Mutating an antibody against a DUF1858 protein

The target is a DUF1858 domain-containing protein from Anaerolineales, possibly just one domain of it: MIQPTITSEMTVFDVLDQVPGAIELFQQHGVNPTGECAFFTRQIRLKDTPERCHVVDLDKLILKLNVAIHEKDVADK

The starting antibody Fv has these heavy and light variable domains: VH: QVQLKESGPGLVAPSQSLSITCTVSGFSLSSSTMSWIRQPPGKGLEWLGVISGSGFIIYNSAFLSRLSISKDNSKSQVFLKMNSLQTDDTAIYYCVRPGGTSLGVWGAGTTVTVSS VL: DVLMTQTPLSLPVSLGDQASISCRSSQSLLYVRGIYLLEWYLQKPGQSPQLLIYKASNRASGVPDRFSGSGSGTDFTLKINRVEAEDLGLYYCFQSAHPPFTFGGGTKLEIK

Co-folded model of the target and the binder:
């Protein structure tokens, strides 16, 4: 399989900018990226969010983010 | 009730270091972001830096070489240290607990004067 | 660094006047999904600053509805419909969209 579009090396801000519904997906995983964590989203990568932003189940979050961006790609045709 | 109290040295000679302690109550530092801001006399506000509940720090780049922010969660204290003070570092220094993306609750501030 | 330019520096008014304060940034303050990380603060004499408006247009808890914020991109405005004596003081805009976070230079709202 081709590498997923959203990887753990991306910053939280880049994910929020690219993925439709990402704010809600982060909220389902324990963090509001438009709240207090917004100070740090340009600095923190997804892989660091369990420690830095208390994200729960990061692997599942990344899967959901990749599903969401794929659905956008299909819809844009 | 959320409370923030800064305690600092008052008067400091040029070229020496500043240490300020912010003591908080009514919330846990391990789950809250804290920011430091200063206000020189008769002038505007200047953001110095921010520390997350987990201890991640962003500094204002203008102060990066001489500014240090740290905390002790068990003592409910946040610390500001600034080296190489000059007279234009004279200011009121505030600790601030943000609310969401805002600079929410501010301490009363502590005045630091840098003078010979 | 994002430069925040406030105008005017001093705004003399009579009580009951409408007041308008401008804040312009050197870069867009857009964060995500139409959210602008721009805030307004009032500092009354001898007090710490108090939050009035967050995310460009939302009034903070306890702030009277005579205060309103508007704007997008790089151009933001705070309006006070009918100035009261308690509204006098120094007004600051603040951006938290791009570290290092920066304040405007301030606007003094004062009696004519």
């Amino acid at each position: 399989m081709i590498q997923p579009t959203i990887t753990s090396e991306m910053t939280v801000f880049d994910v929020l900018d690219q993925v439709p519904g990402a704010i809600e997906l982060f909220q389902q995983h324990g963090v509001n990226p438009t709240g207090e964590c917004a100070f740090f989203t340009r600095q923190i990568r997804l892989k660091d969010t369990p420690e830095r932003c208390h994200v729960v189940d990061l692997d599942k979050l990344i899967l959901k983010l990749n599903v969401a961006i794929h659905e956008k790609d299909v819809a844009d045709k | 009730q959320v409370q923030l109290k800064e305690s600092g040295p008052g008067l400091v000679a040029p070229s020496q270091s500043l240490s300020i302690t912010c003591t908080v109550s009514g919330f846990s530092l391990s789950s809250s972001t804290m920011s430091w801001i200063r206000q020189p006399p008769g002038k505007g506000l200047e953001w110095l830096g921010v520390i997350s509940g987990s201890g991640f720090i962003i500094y204002n780049s203008a102060f990066l070489s001489r500014l240090s922010i740290s905390k002790d969660n068990s003592k409910s204290q946040v610390f500001l240290k600034m080296n190489s003070l000059q007279t234009d570092d004279t200011a009121i220094y505030y600790c601030v607990r943000p609310g969401g993306t805002s600079l929410g609750v501010w301490g009363a501030g502590t005045t630091v004067t840098v003078s010979s | 660094d994002v430069l925040m330019t406030q105008t005017p520096l001093s705004l003399p008014v009579s009580l009951g006047d409408q007041a308008s304060i401008s804040c312009r940034s050197s870069q867009s303050l857009l964060y995500v999904r139409g959210i602008y990380l721009l805030e307004w603060y009032l500092q009354k004499p001898g007090q710490s600053p108090q939050l009035l408006i967050y995310k460009a247009s939302n009034r903070a808890s306890g702030v009277p509805d005579r205060f309103s914020g508007s704007g997008s991109g790089t151009d933001f405005t705070l309006k006070i419909n009918r100035v009261e004596a308690e509204d006098l003081g120094l007004y600051y805009c603040f951006q938290s969209a791009h570290p290092p976070f920066t304040f405007g230079g301030g606007t003094k709202l004062e009696i004519k």

Numbering runs sequentially along each chain. Residues marked heavy or light are the antibody's, and all others are the target's. Every structure and outcome here is a model's prediction, with no laboratory measurement behind it.

The starting design sits over a short target helix bearing Glu36, Phe39 and Phe40. Heavy CDR-H2 covers Phe40 and reaches Arg52, while CDR-H3 and light CDR-L3 meet at Phe39. Light CDR-L1 lies across Phe13, Leu16 and Ile23, with a salt bridge to Glu24. This design is our first baseline, and any variant that improves on the baseline replaces it.

1. Heavy Ser54 hydrogen-bonds to the Arg52 backbone, and light Pro99 grazes Phe39, Arg42 and Gln43. Does heavy S54D + light P99F outperform the baseline in predicted binding? No, it falls far short, with no reliable placement on the target. Aspartate cannot donate serine's hydrogen bond, and losing proline may reshape CDR-L3; either could be responsible.

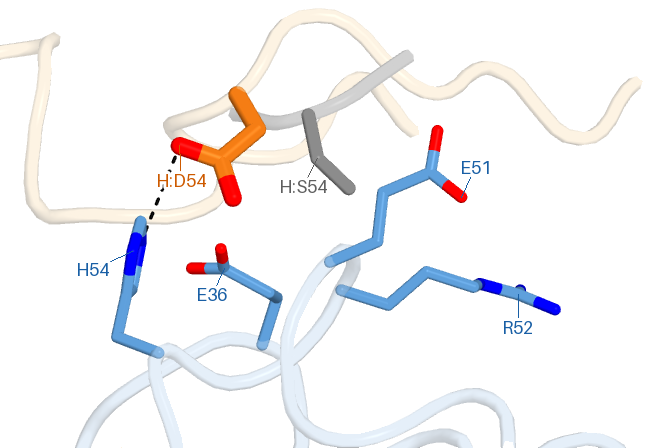
Heavy S54D near Glu51, Arg52 and His54, with the old side chain gray, the new one orange and target residues blue. Here and below, any dashes link polar atoms that lie close in one sampled model; only those that persist from model to model count as bonds in the text.

2. Heavy Phe56 lies against Phe40, Gln43, Ile44 and Arg52, while light Ser96 touches Phe39. Is predicted binding worse or better with heavy F56I + light S96P? Far worse, and the binding mode becomes uncertain. Isoleucine may not cover what the ring did, or proline may distort CDR-L3.

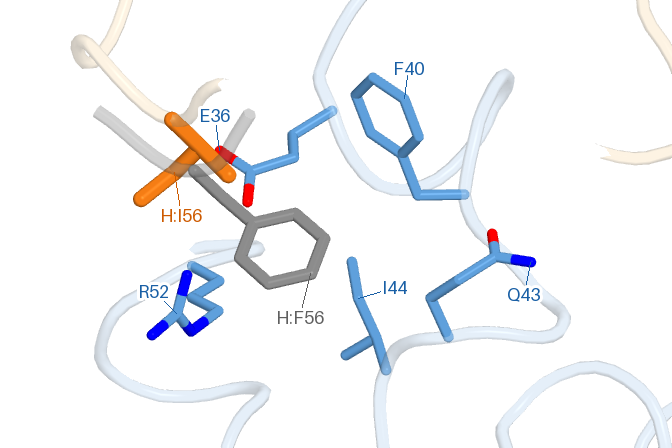
Heavy F56I among Phe40, Gln43, Ile44 and Arg52.

3. Heavy Thr33 hydrogen-bonds to Glu36 and touches Phe40, and light His98 only brushes Arg42. Would heavy T33V + light H98Y be an upgrade for predicted binding? Yes, and it becomes the baseline. Heavy Val33 still meets both partners without the hydrogen bonds, and light Tyr98 rests against Arg42, though heavy Ser54 lets go of Arg52. Better packing may outweigh the lost polar contacts.

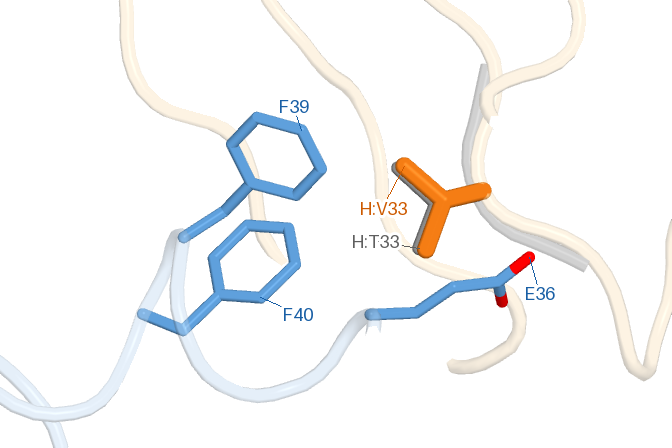
Heavy T33V beside Glu36, Phe39 and Phe40.

4. Heavy Thr101 skims the stretch from Thr34 to Phe39, and light Val32 nestles against Phe13 and Leu16. Does heavy T101W + light V32A beat the baseline? No, it is predicted to bind far worse, and no dependable complex emerges. Tryptophan may crowd the helix, while alanine may leave a hydrophobic patch uncovered.

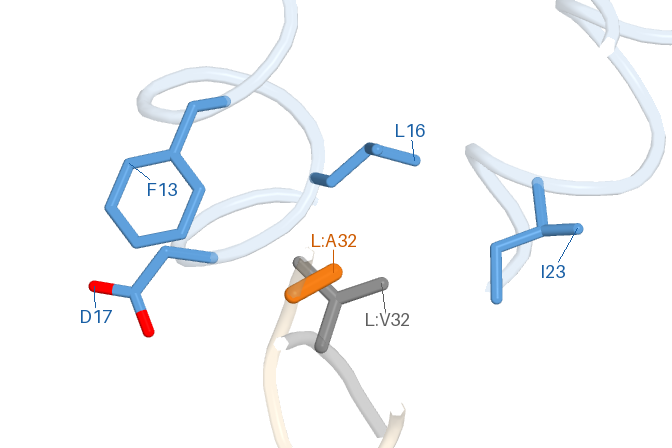
Light V32A near Phe13, Leu16 and Ile23.

5. Heavy Gly100 and heavy Thr101 both lightly touch Gly35, Glu36 and Phe39. Is binding expected to be worse or better with heavy G100L + T101V? Much worse, with no convincing fit. Two hydrophobic replacements may be poorly suited to the polar groups at the start of this helix.

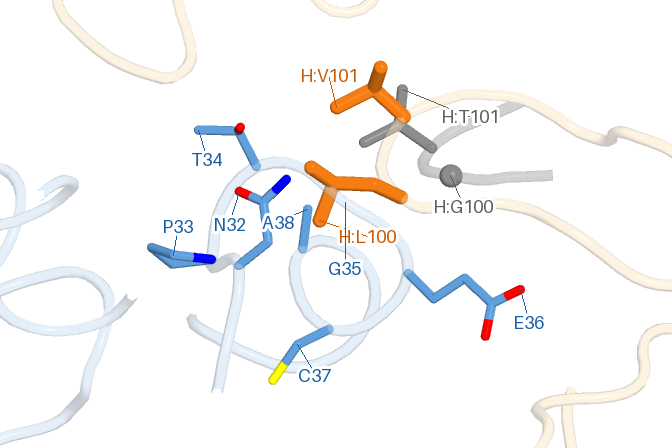
Heavy G100L + T101V laid onto the earlier design's pose, near Thr34, Gly35 and Glu36.

6. Heavy Val50 contacts Phe40, and heavy Ser102 just reaches Phe39. Suppose we swap in heavy V50I + S102A: is that a predicted upgrade? Yes, and both are kept. Heavy Ile50 now touches both phenylalanines, while heavy Ala102 has no lasting contact. Heavy Ser54 regains Arg52, and light Lys55 loses contacts with Thr34. The extra carbon plausibly fills space beside the rings, though its effect is not isolated.

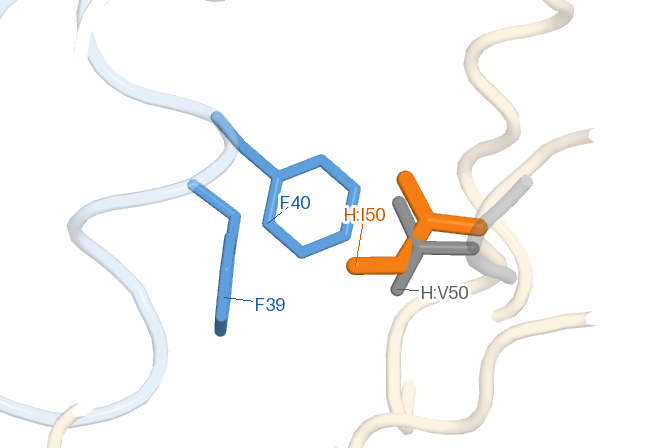
Heavy V50I against Phe39 and Phe40.

7. Heavy Ile50 spans Phe39 and Phe40, and light Phe101 leans on Phe39. Does heavy I50R + light F101I outperform the baseline in predicted binding? No, it does far worse, and the model cannot place it confidently. Burying a charge beside these rings is probably costly, as is removing an aromatic partner.

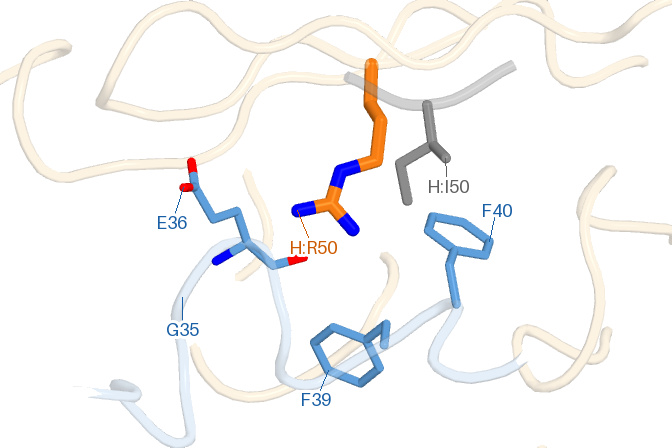
Heavy I50R near Glu36, Phe39 and Phe40.

8. Heavy Ser52 sits against Phe40, while light Arg33 touches Ile23 and forms the salt bridge with Glu24. Is predicted binding worse or better with heavy S52K + light R33K? Far worse, with no trustworthy arrangement. The heavy-chain lysine brings a long, positive side chain near Arg52, and the light-chain one may not reproduce arginine's pairing.

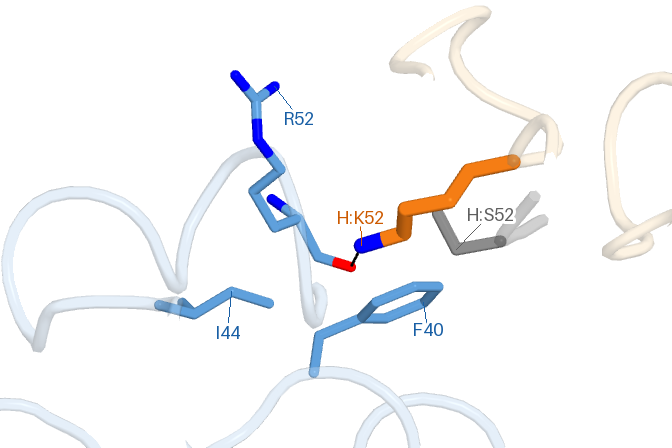
Heavy S52K near Phe40, Ile44 and Arg52.

9. Heavy Ile51 hardly meets Phe40, and heavy Gly99 has no consistent target contact. Would heavy I51M + G99Q be an upgrade? Yes, predicted binding improves, and this is the new baseline. Heavy Met51 remains marginal at Phe40, and heavy Gln99 only grazes Glu36, so the contacts do not explain the gain.

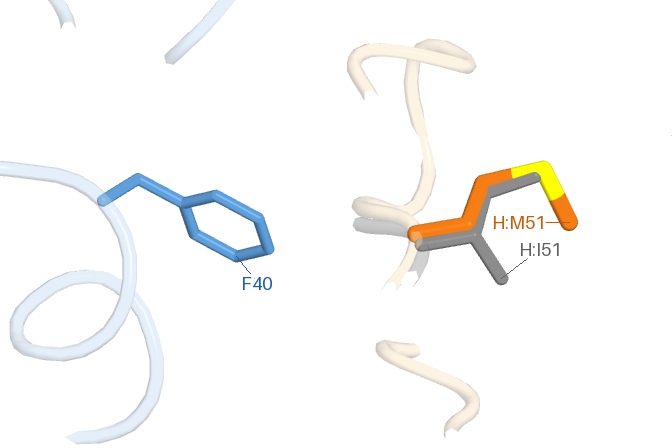
Heavy I51M near Phe40.

10. Heavy Ser54 bonds to the Arg52 backbone, and light Val32 covers Phe13 and Leu16. Does heavy S54Q + light V32M bind better than the baseline in the model? No, it underperforms. Heavy Gln54 still touches Arg52 but hydrogen-bonds to His54 instead, and light Met32 trades Phe13 for Ile23. Both longer side chains seem to overshoot their original partners.

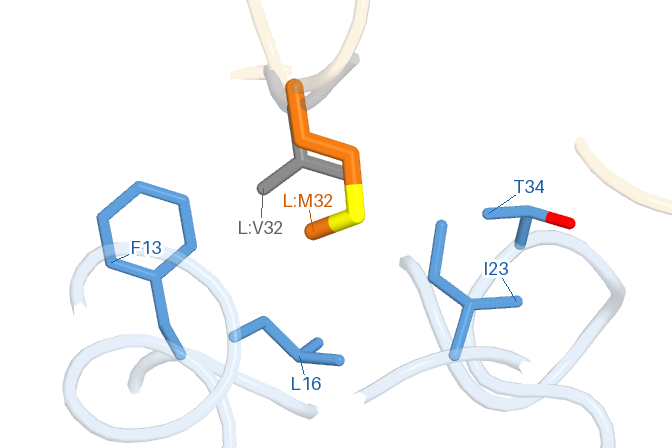
Light V32M among Phe13, Leu16 and Ile23.

11. Heavy Gly100 brushes Gly35, Glu36 and Phe39, while light Ala60 has no steady partner on the target. Is predicted binding worse or better with heavy G100D + light A60F? Neither; it is about the same, and the baseline stays. Light Tyr98 gains a hydrogen bond to Arg42, but heavy Asp100 makes only glancing contacts and light Phe60 none that persist, which may be why little changes.

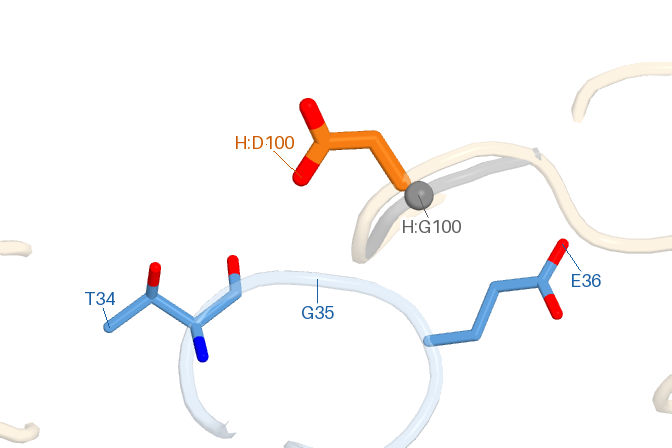
Heavy G100D beside Thr34, Gly35 and Glu36.

12. Heavy Ile50 touches Phe39 and Phe40, heavy Ile58 touches Phe40 and Gln43, and light Val32 meets Phe13 and Leu16. Would heavy I50F + I58F + light V32I upgrade predicted binding? No, it is a large downgrade. Heavy Phe50 keeps both rings, and light Ile32 adds Ile23 and Thr34. However, heavy Phe58 and heavy Val33 lose Phe40, and heavy Phe56 loses Gln43. The added bulk probably disturbs a close fit.

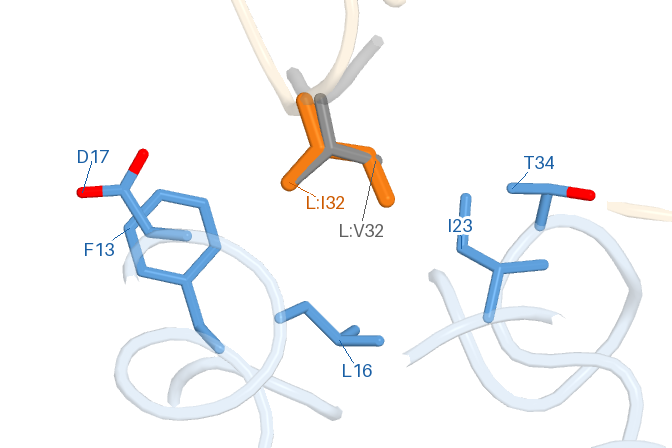
Light V32I among Phe13, Leu16, Ile23 and Thr34.

13. Heavy Ser32 has no regular target contact, and heavy Gly100 skims the helix near Glu36. Does heavy S32N + G100D outperform the baseline? No, they are predicted to perform alike, so neither mutation is kept. Heavy Asn32 and heavy Asp100 touch the Glu36 region only faintly, apparently too little to matter.

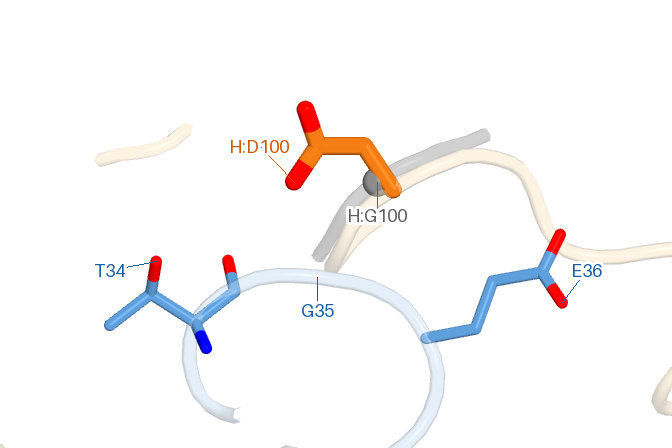
Heavy G100D near Thr34, Gly35 and Glu36.

14. Light Ile35 rests on Thr34, and the backbone of light Ala97 hydrogen-bonds to Arg42. Is modelled binding worse or better with light I35A + A97F? Worse. Light Phe97 keeps that bond and adds packing with Phe13 and Arg42, but light Ala35 no longer holds Thr34, and heavy Thr101 slips from Gly35. The losses along this loop may outweigh the new ring's contacts.

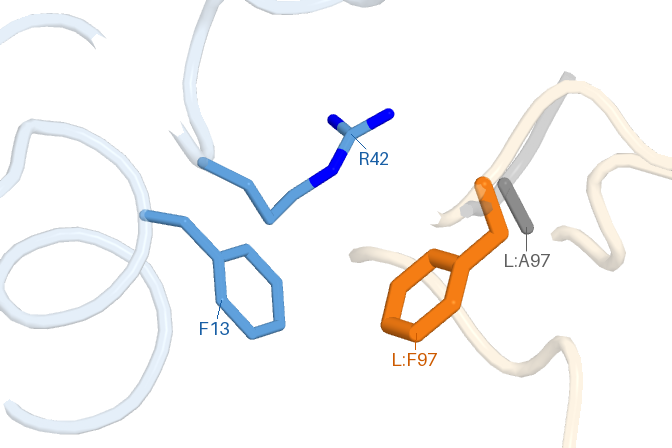
Light A97F beside Phe13 and Arg42.

15. Heavy Ser32 lacks a steady partner, heavy Ser52 touches Phe40, and heavy Gly100 grazes the helix. Suppose we introduce heavy S32N + S52N + G100D: is that a predicted upgrade? Yes, and all three carry forward. Heavy Asn52 keeps Phe40 and hydrogen-bonds to the Arg52 backbone, heavy Asp100 bonds backbone to backbone with Glu36, and light Tyr98 bonds to Arg42. Since variant 13 differs only by lacking S52N, that mutation makes the difference in this setting, probably by adding a hydrogen bond without charge or much bulk.

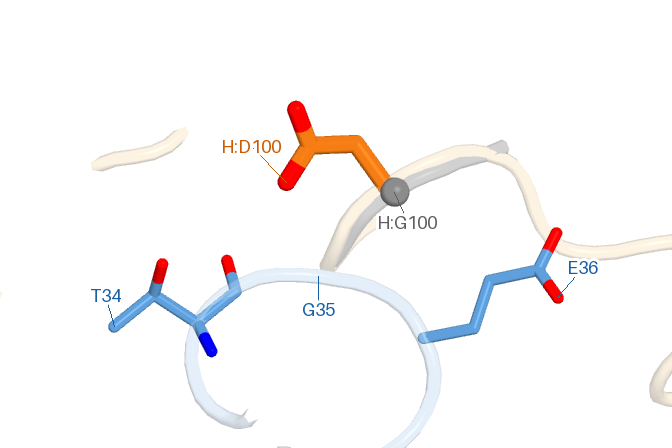
Heavy G100D next to Thr34, Gly35 and Glu36.

16. Heavy Asn32 lightly touches Glu36, and heavy Ile58 lies against Phe40 and Gln43. Does heavy N32P + I58R beat the baseline in predicted binding? No, it underperforms. Heavy Pro32 still grazes Glu36, but heavy Arg58 retains only Gln43, and heavy Asp100 loses its backbone bond. As in variant 12, replacing this isoleucine gives up contact with Phe40, a possible cause.

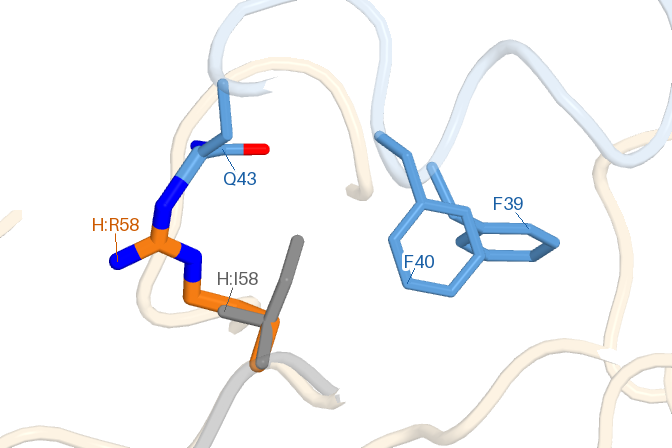
Heavy I58R near Phe39, Phe40 and Gln43.

17. Heavy Pro98 presses against Phe39, and light Leu37 just brushes Ala38. Is predicted binding worse or better with heavy P98I + light L37D? Far worse. Heavy Ile98 keeps Phe39 and light Asp37 forms a salt bridge with Arg42, yet heavy Asp100 loses its Glu36 bond, heavy Thr101 shifts from Gly35 to Ala38, and heavy Phe56 loses Gln43. Either mutation may have unsettled the loops more than a salt bridge can repay.

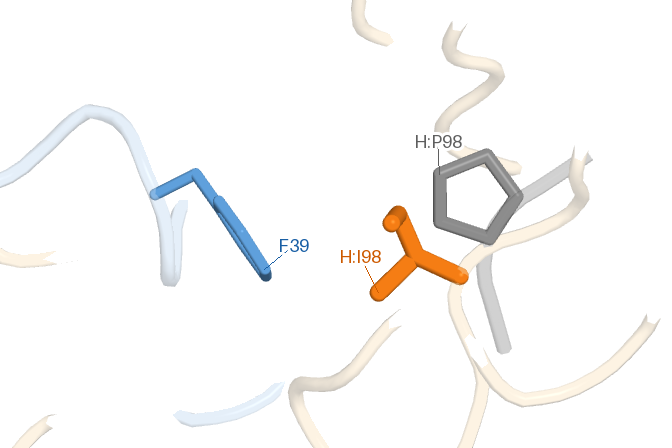
Heavy P98I beside Phe39.

The best design is variant 15, with heavy S32N + T33V + V50I + I51M + S52N + G99Q + G100D + S102A and light H98Y. It has a confidently modelled interface and is predicted to bind far better than the start: VH: QVQLKESGPGLVAPSQSLSITCTVSGFSLSSNVMSWIRQPPGKGLEWLGIMNGSGFIIYNSAFLSRLSISKDNSKSQVFLKMNSLQTDDTAIYYCVRPQDTALGVWGAGTTVTVSS VL: DVLMTQTPLSLPVSLGDQASISCRSSQSLLYVRGIYLLEWYLQKPGQSPQLLIYKASNRASGVPDRFSGSGSGTDFTLKINRVEAEDLGLYYCFQSAYPPFTFGGGTKLEIK

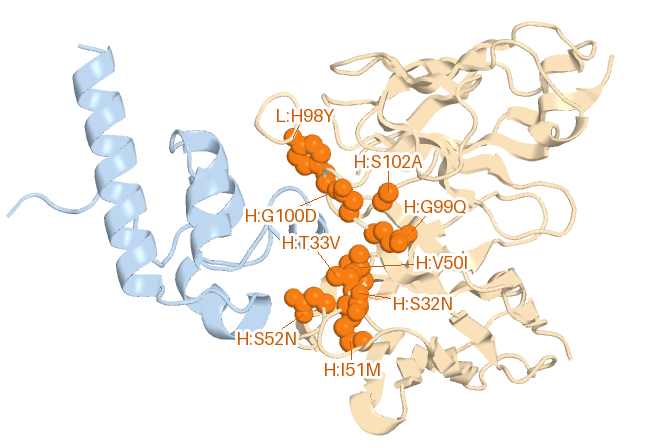
The final complex, with the target pale blue, the antibody pale orange and side chains that differ from the start as orange spheres.

So what does this target want? The predictions favor a snug, mostly hydrophobic cover for Phe39 and Phe40: aliphatic side chains at heavy 33, 50 and 58, proline at heavy 98, and aromatic rings at heavy 56 and light 101. At the rim they favor short, neutral hydrogen-bonding residues at heavy 52 and 54 facing the Arg52 backbone, and tyrosine at light 98 against Arg42. In CDR-L1, the favored design retains light Tyr31 against Phe13 and Thr41, light Val32 on Phe13 and Leu16, light Arg33 paired with Glu24, and light Ile35 on Thr34.

The predictions argue against charges or extra rings crowded around Phe40, against replacing heavy Thr101 with hydrophobic residues, and against new contacts that displace established ones. Because mutations were always combined, most of these preferences remain inferences about individual positions.